# Design review: a minibinder against a Bacillaceae Mrr domain protein

The target is a restriction endonuclease type IV Mrr domain-containing protein from Bacillaceae, possibly just one domain of it.

Target sequence: MEELRQSSINQIDQMNGRQFEEYSSSLYESLGYHTEVTKESGDFGADLILKNNDETIIVQAKRYSNKVSIQAVQEIVAAKGFYSANHAWVVTNNYFTAPARKLADANDVLLLDRDLLIKLSAQVNRQNTQRPTKLEQSSL

Starting binder: MTKEQEKELLEAIKNVVSAAQDVVLAYLPGFTEEDKEETIENFFAAMRDLKKVIKKIKKEEKEKQ

The two are predicted to dock like this:
Amino acid sequence: MEELRQSSINQIDQMNGRQFEEYSSSLYESLGYHTEVTKESGDFGADLILKNNDETIIVQAKRYSNKVSIQAVQEIVAAKGFYSANHAWVVTNNYFTAPARKLADANDVLLLDRDLLIKLSAQVNRQNTQRPTKLEQSSL
Amino acid sequence: MTKEQEKELLEAIKNVVSAAQDVVLAYLPGFTEEDKEETIENFFAAMRDLKKVIKKIKKEEKEKQ
């Protein structure tokens, strides 16, 4: 169990930026969001658009080998206005610097760091294991 | 250079610029000495990452010739 979890985060660390955006999209869809990847990633400061009922959440996904610094938060704050989004998130396979955390707190940006990403990935894996989907083709 | 190499290079450059902003901002009120040290270490790490990206691209361009 812990070896599989550690292997999964190591695989995430080997992704390129596009692969991490797609991974993040799949993760949120498994959590019940309707997810769109933006056509030109980062053009307006958002990589993903999530929808849940009447709310829109914009997300920037940062796969990075070092701590994510302030620019990611600056970009998603600006993008929140552009997309008229209800919420703004930044997700990374790593951690955030103190200036990034301070700006995010001041602007109500949710930061999803390495520890939380590991927890969410494990939650999704448990849900898929406990409730496997059966295809209707077997009844035909 | 390929479009993918250009994106990788630009992203590495943006990360260095962003880390440099952190270093300057950590001198504002509300940041500890540990925060300043963190931003300096992160800036040098971002620079090392940019250097690796440049070396990778140079190697890939050589292999095309």

All structures and binding outcomes here are computed predictions, with no laboratory measurement behind them.

## Trial 1: N15D + S18A + G30M + F31Y

With N15D + S18A + G30M + F31Y, the modelled interface deteriorates relative to the starting design, which remains the reference. On the binder's first helix, Asp15 gives up most of Asn15's packing against target Tyr64. Ala18 lacks the hydroxyl of Ser18 and loses its hydrogen bonds to target Ser69 and the backbone of Ile70 and Gln71. Binder Glu11 also loses its salt bridge to target Lys62. In the loop, Met30 gains packing on target Lys102, while Tyr31 keeps Phe31's contacts. The helix losses may outweigh that gain, but no replacement can be singled out.

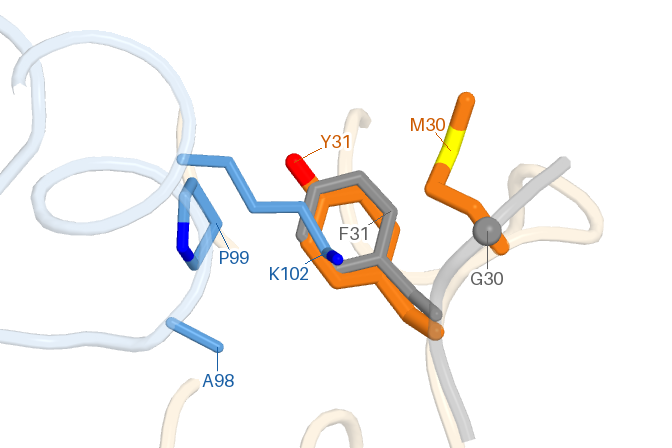
F31Y and G30M beside target Ala98, Pro99 and Lys102, with old side chains gray, new ones orange and target residues blue. Here and below, any dashes link polar atoms that lie close in one sampled model; the text goes by what most predictions agree on, which may be fewer bonds.

## Trial 2: A45V

A45V makes the modelled interface deteriorate. Ala45, on the binder's second helix, packs against target Asn66 and hydrogen-bonds to it through the backbone. Valine keeps the packing but loses the bond, perhaps because its branched side chain hinders a close approach. New contacts from binder Glu11 to target Tyr64 and binder Asn15 to target Asn66 do not compensate.

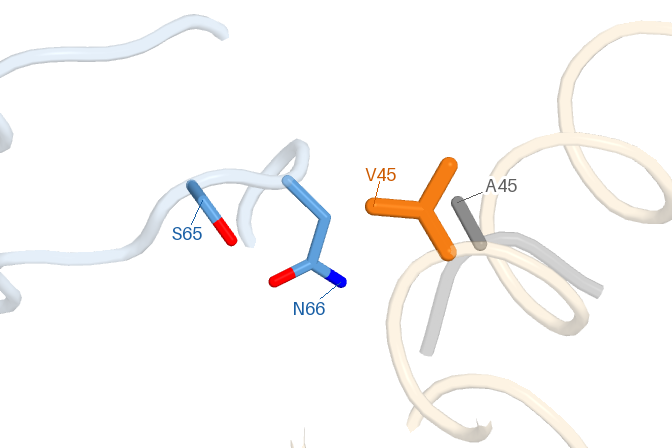
A45V with target Ser65 and Asn66.

## Trial 3: K7E

After K7E, the modelled interface is essentially unchanged, and the reference stays. Neither lysine nor glutamate at this first-helix position makes a lasting target contact, which probably explains why reversing the charge matters so little. Binder Ser18 loses its bond to the backbone of target Ile70 at no evident cost.

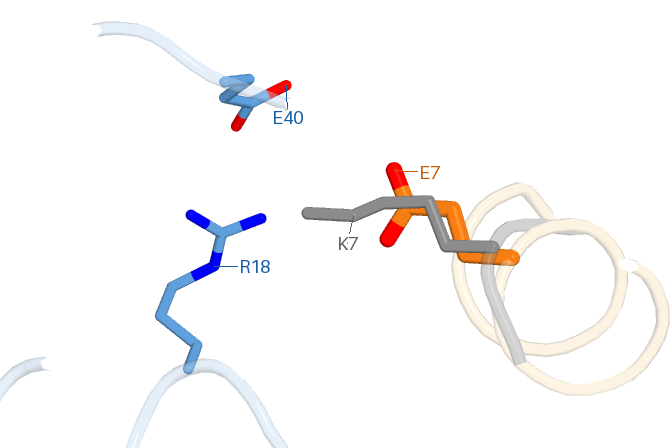
K7E with target Arg18 and Glu40.

## Trial 4: E11R + K14E + E38Q + A45S

E11R + K14E + E38Q + A45S causes the modelled interface to deteriorate sharply, leaving no reliable binding pose. In the reference, binder Glu11, Lys14 and Glu38 form salt bridges with target Lys62, Glu75 and Lys67, respectively. The replacements reverse the first two charges and neutralize the third, while adding a hydroxyl beside target Asn66. Lost charge complementarity is a likely cause, though the individual effects are unresolved.

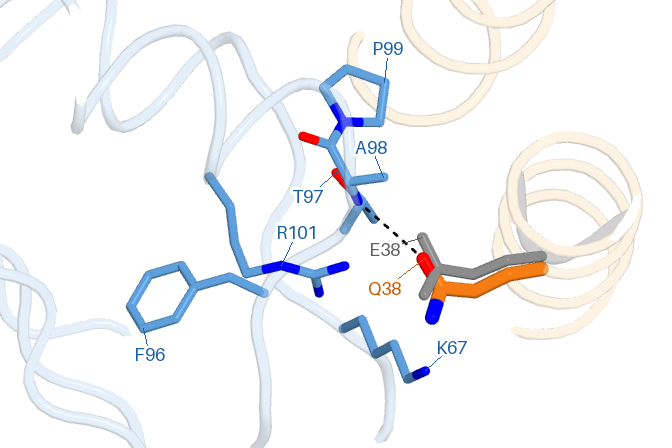
E38Q with target Lys67 and the stretch from Phe96 to Pro99, plus Arg101.

## Trial 5: S18D + A19G + E38R + D49E

Under S18D + A19G + E38R + D49E, the modelled interface deteriorates severely and the binder's placement becomes uncertain. Arg38 would bring a positive charge to target Lys67, and Asp18 a negative one to the site where serine bonds with the target backbone. Gly19 may loosen the first helix, and Glu49 lengthens the side chain that bonds to target Ser65. Any of these could contribute.

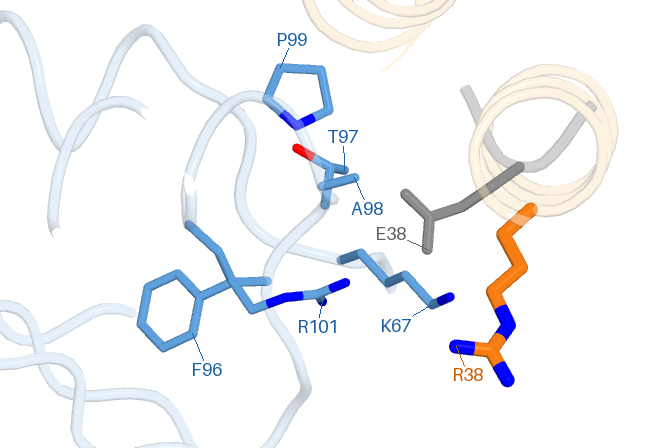
E38R with target Lys67, Thr97, Ala98, Pro99 and Arg101.

## Trial 6: N15T

N15T alone is enough for the modelled interface to deteriorate markedly. Binder Asn15 packs on target Tyr64, whereas threonine only grazes it. The salt bridges from binder Glu11 to target Lys62 and binder Lys14 to target Glu75 also disappear, and a new bond from binder Asp49 to target Asn66 does not make up for them. Asparagine's flat amide may suit the aromatic ring and help seat this part of the helix.

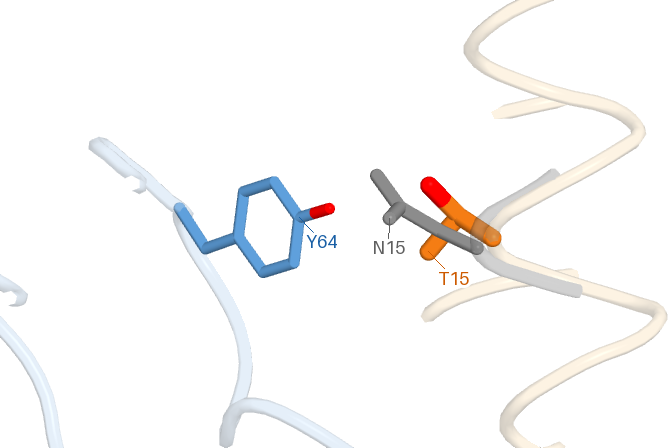
N15T with target Tyr64.

## Trial 7: N15Y + P29N + E38A + D49P

With N15Y + P29N + E38A + D49P, the modelled interface deteriorates so far that no dependable pose emerges. Tyr15 puts a large ring where asparagine meets target Tyr64, and Ala38 cannot pair with target Lys67. Pro49 removes the side chain that bonds to target Ser65 and may distort the second helix. Asn29 replaces a proline whose backbone bonds to target Lys102. These effects cannot be separated.

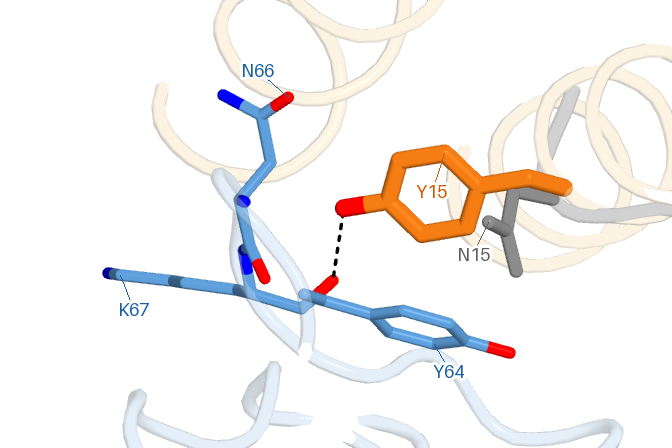
N15Y with target Tyr64, Asn66 and Lys67.

## Trial 8: D22H + F31L + D35E + E38H

D22H + F31L + D35E + E38H brings a steep deterioration of the modelled interface, without a trustworthy pose. In the reference, binder Asp22 nestles among target Ser69, Ile70, Thr97 and Pro99, hydrogen-bonding to Thr97 and the Ile70 backbone. Binder Glu38 pairs with target Lys67 and bonds to the Ala98 backbone. Bulky, mostly neutral histidines probably replace these carboxylates poorly. Leu31 and Glu35 also reshape the surface that covers target Ala98.

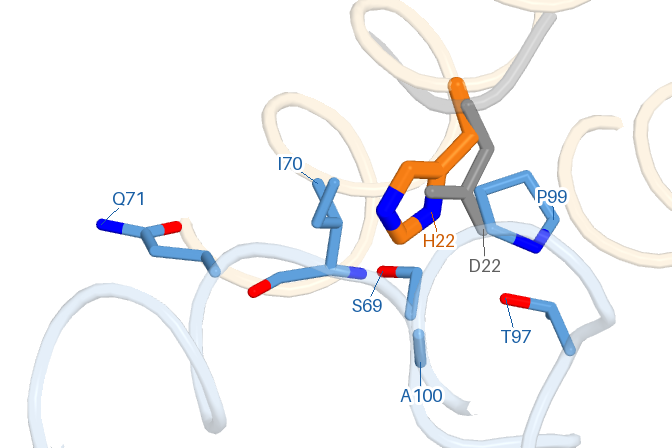
D22H laid onto the earlier design's pose, with target Ser69, Ile70, Thr97 and Pro99.

## Trial 9: E11D + S18R + D22N + D49E

On making E11D + S18R + D22N + D49E, the modelled interface deteriorates drastically, and the binder has no well-defined position. Arg18 may be too large for serine's place against target Ser69 and Gln71. Asn22 keeps aspartate's shape but trades an acceptor oxygen for a donor group, which could upset bonding to target Ile70 and Thr97. Asp11 and Glu49 keep their charges but alter their reach toward target Lys62 and Ser65.

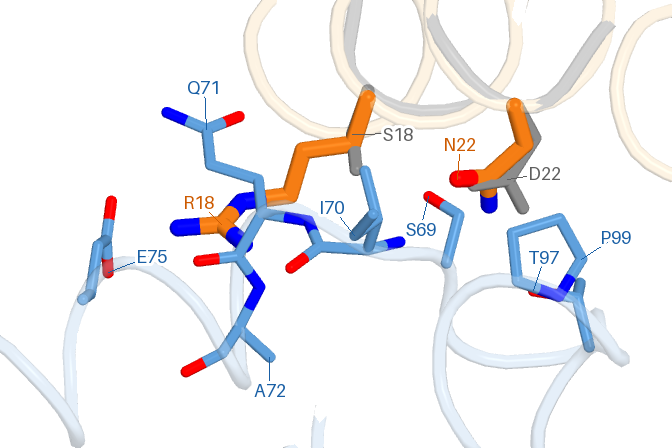
D22N and S18R laid onto the earlier design's pose, with target Ser69, Ile70, Gln71, Glu75 and Thr97.

## Trial 10: N15T + E38L + N42Y + A45N

N15T + E38L + N42Y + A45N leaves the modelled interface greatly deteriorated, with no credible pose. N15T is already damaging alone, so this says little about the other replacements. Chemically, Leu38 cannot form a salt bridge with target Lys67, Tyr42 removes the amide that bonds to that lysine's backbone, and Asn45 adds bulk beside target Asn66.

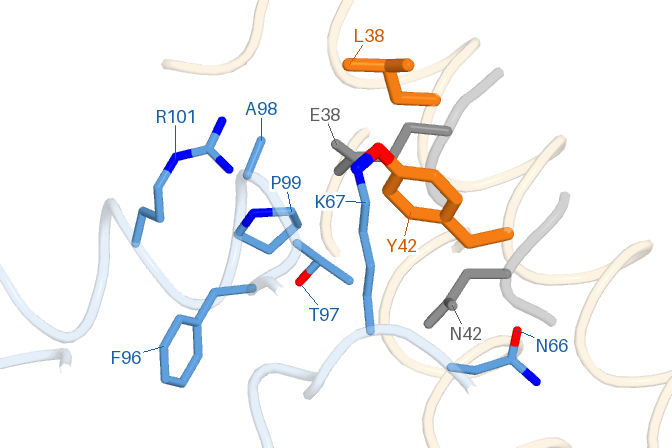
N42Y and E38L with target Asn66, Lys67, Thr97 and Ala98.

## Trial 11: A45G

With A45G, the modelled interface improves, and this design becomes the reference. Glycine gives up alanine's packing on target Asn66 but keeps the backbone hydrogen bond that valine loses. This suggests that room for the backbone to approach matters more here than side-chain contact. Elsewhere, binder Gly30 gains a backbone bond to target Lys102, and binder Ser18 loses its bond to the target Ile70 backbone.

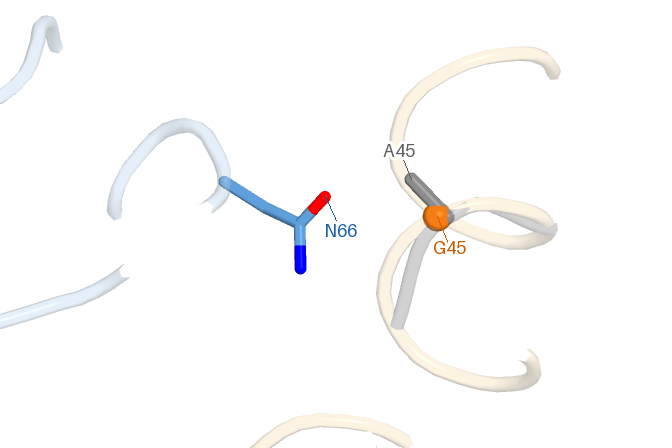
A45G with target Asn66.

## Trial 12: T39W

T39W makes the modelled interface deteriorate heavily, and no convincing pose remains. Thr39, on the binder's second helix, packs against target Pro99. Tryptophan often stacks well on proline, but here its large ring system probably has no room. Since this is the only replacement, the effect belongs to position 39.

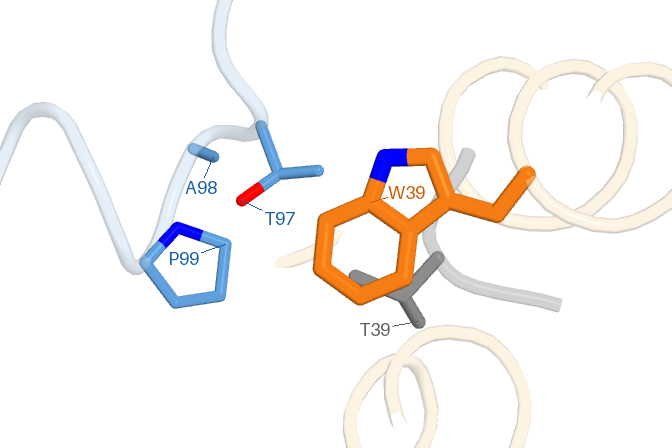
T39W with target Thr97, Ala98 and Pro99.

## Trial 13: K7E + S18G + P29D + F31Y

With K7E + S18G + P29D + F31Y, the modelled interface improves, and all these replacements join Gly45 in the new reference. The contacts do not explain the gain. Gly18 gives up serine's bonds to target Ser69 and Gln71 and only brushes that surface. Glu7 and Asp29 make no persistent target contact, and Tyr31 packs on target Ala98 and Pro99 but no longer on Lys102. The bonds from binder Gly30 to target Lys102 and binder Asp49 to target Ser65 also vanish. No replacement can take individual credit, but the Ser18 hydroxyl is evidently dispensable in this setting.

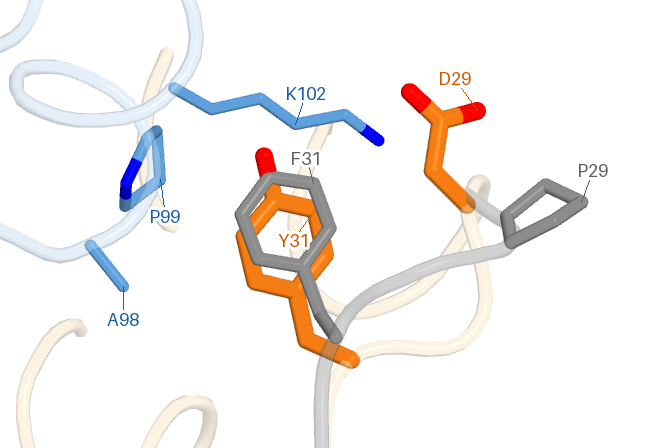
F31Y and P29D with target Ala98, Pro99 and Lys102.

## Trial 14: K3Y

K3Y leaves the modelled interface about the same and is not carried forward. Near the start of the binder's first helix, Lys3 only skims target Glu40, while tyrosine hydrogen-bonds to the backbone of target Ser41. Such a peripheral bond may add little because it competes with water.

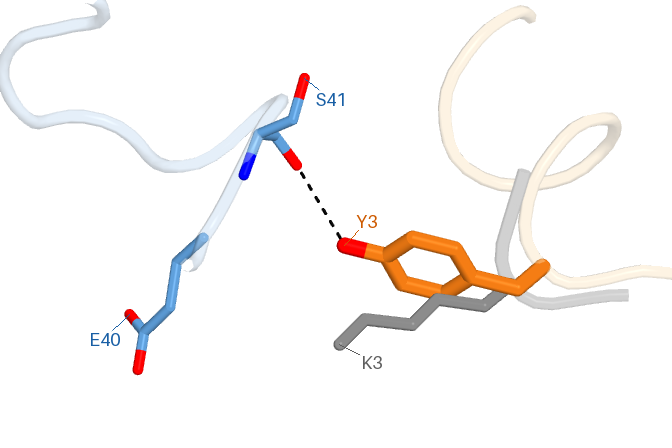
K3Y with target Glu40 and Ser41.

## Trial 15: E7D + N15E + D22A + E38G

Following E7D + N15E + D22A + E38G, the modelled interface deteriorates profoundly and the pose is unresolved. Ala22 and Gly38 remove the carboxylates that bond to target Ile70, Thr97, Lys67 and Ala98, while Glu15 alters the contact with target Tyr64. These replacements are likelier causes than Asp7, which occupies a position with no lasting target contact.

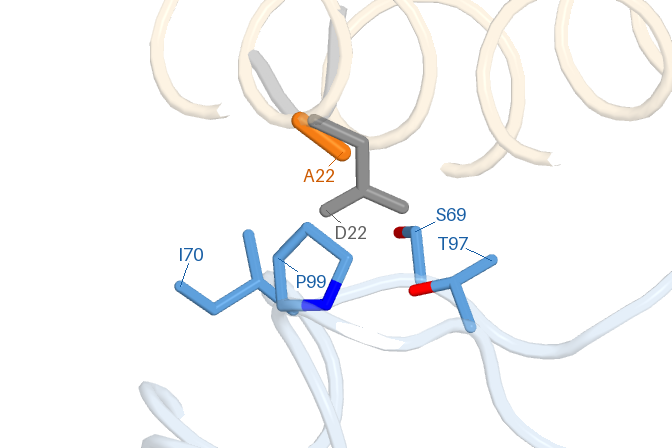
D22A laid onto the earlier design's pose, with target Ser69, Ile70, Thr97 and Pro99.

## Trial 16: K14A + N15S + A19D + L25V

The modelled interface under K14A + N15S + A19D + L25V deteriorates substantially. Ala14 loses the salt bridge to target Glu75, Ser15 hardly reaches target Tyr64, and Val25 packs on target Pro99 instead of Ile70. Asp19 gains a hydrogen bond to target Ser69, but the links from binder Glu11 to target Lys62 and binder Gly45 to target Asn66 break. The pattern resembles N15T, again suggesting that Tyr64 packing and the nearby salt bridges support each other.

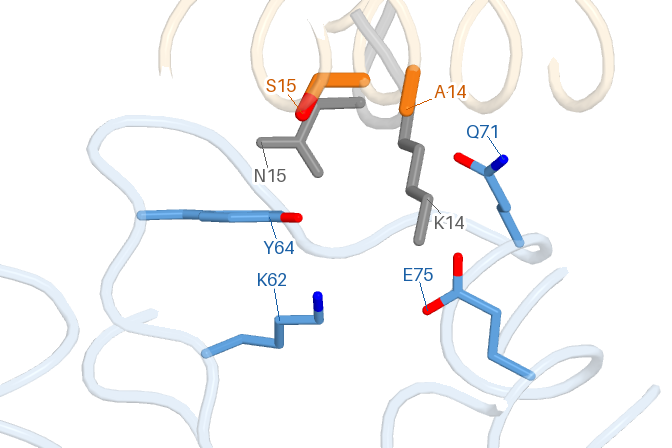
N15S and K14A with target Lys62, Tyr64, Gln71 and Glu75.

## Trial 17: K14Y + Y31W + E38D + T39L

With K14Y + Y31W + E38D + T39L, the modelled interface deteriorates, so the reference stands. Trp31 extends its packing to target Lys102, and Leu39 to target Thr97. However, Tyr14 cannot form the salt bridge with target Glu75, and Asp38 loses all of glutamate's steady contacts, probably because it is too short. Binder Asp35 also leaves target Ala98. The added packing apparently does not offset these losses.

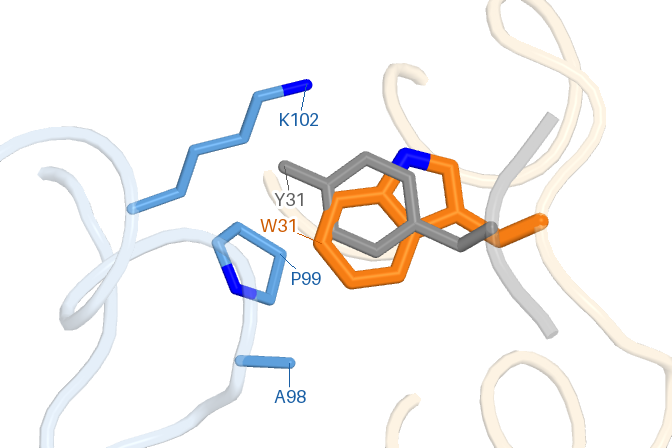
Y31W with target Ala98, Pro99 and Lys102.

## The best design and what the target favors

The best design comes from trial 13 and carries K7E + S18G + P29D + F31Y + A45G. Its modelled interface is confidently predicted and improves on the start.

Final binder: MTKEQEEELLEAIKNVVGAAQDVVLAYLDGYTEEDKEETIENFFGAMRDLKKVIKKIKKEEKEKQ

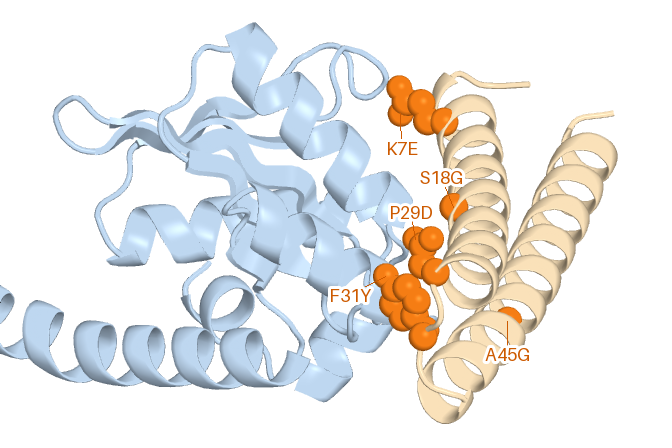
The whole final complex, with the target pale blue, the binder pale orange and side chains that differ from the start as orange spheres.

On the binder's first helix, the predictions favor Asn15 against target Tyr64, beside an acidic Glu11 for target Lys62 and a basic Lys14 for target Glu75. Binder Asp22 supplies compact hydrogen-bond acceptors for target Thr97 and the Ile70 backbone. Binder Gln21 and Leu25 pack on that isoleucine, with Gln21 also bonding to target Gln74.

On the second helix, they favor the charge and reach of Glu38 for target Lys67 and the Ala98 backbone, and the amide of Asn42 for the Lys67 backbone. Glycine at binder position 45 suits the approach to target Asn66. Binder Asp35, a modestly sized Thr39 and an aromatic loop residue at 31 cover target Ala98 and Pro99.

The clearest replacements to avoid, each tested alone, are threonine at binder position 15, tryptophan at 39 and valine at 45. Every trial that alters binder Glu11, Lys14, Asp22, Glu38 or Asn42 also fares worse, though always alongside other replacements. Binder positions 3 and 7 appear tolerant, and 18 accepts glycine. Overall, the predictions favor preserving the charge pairs and close backbone contacts over adding bulk.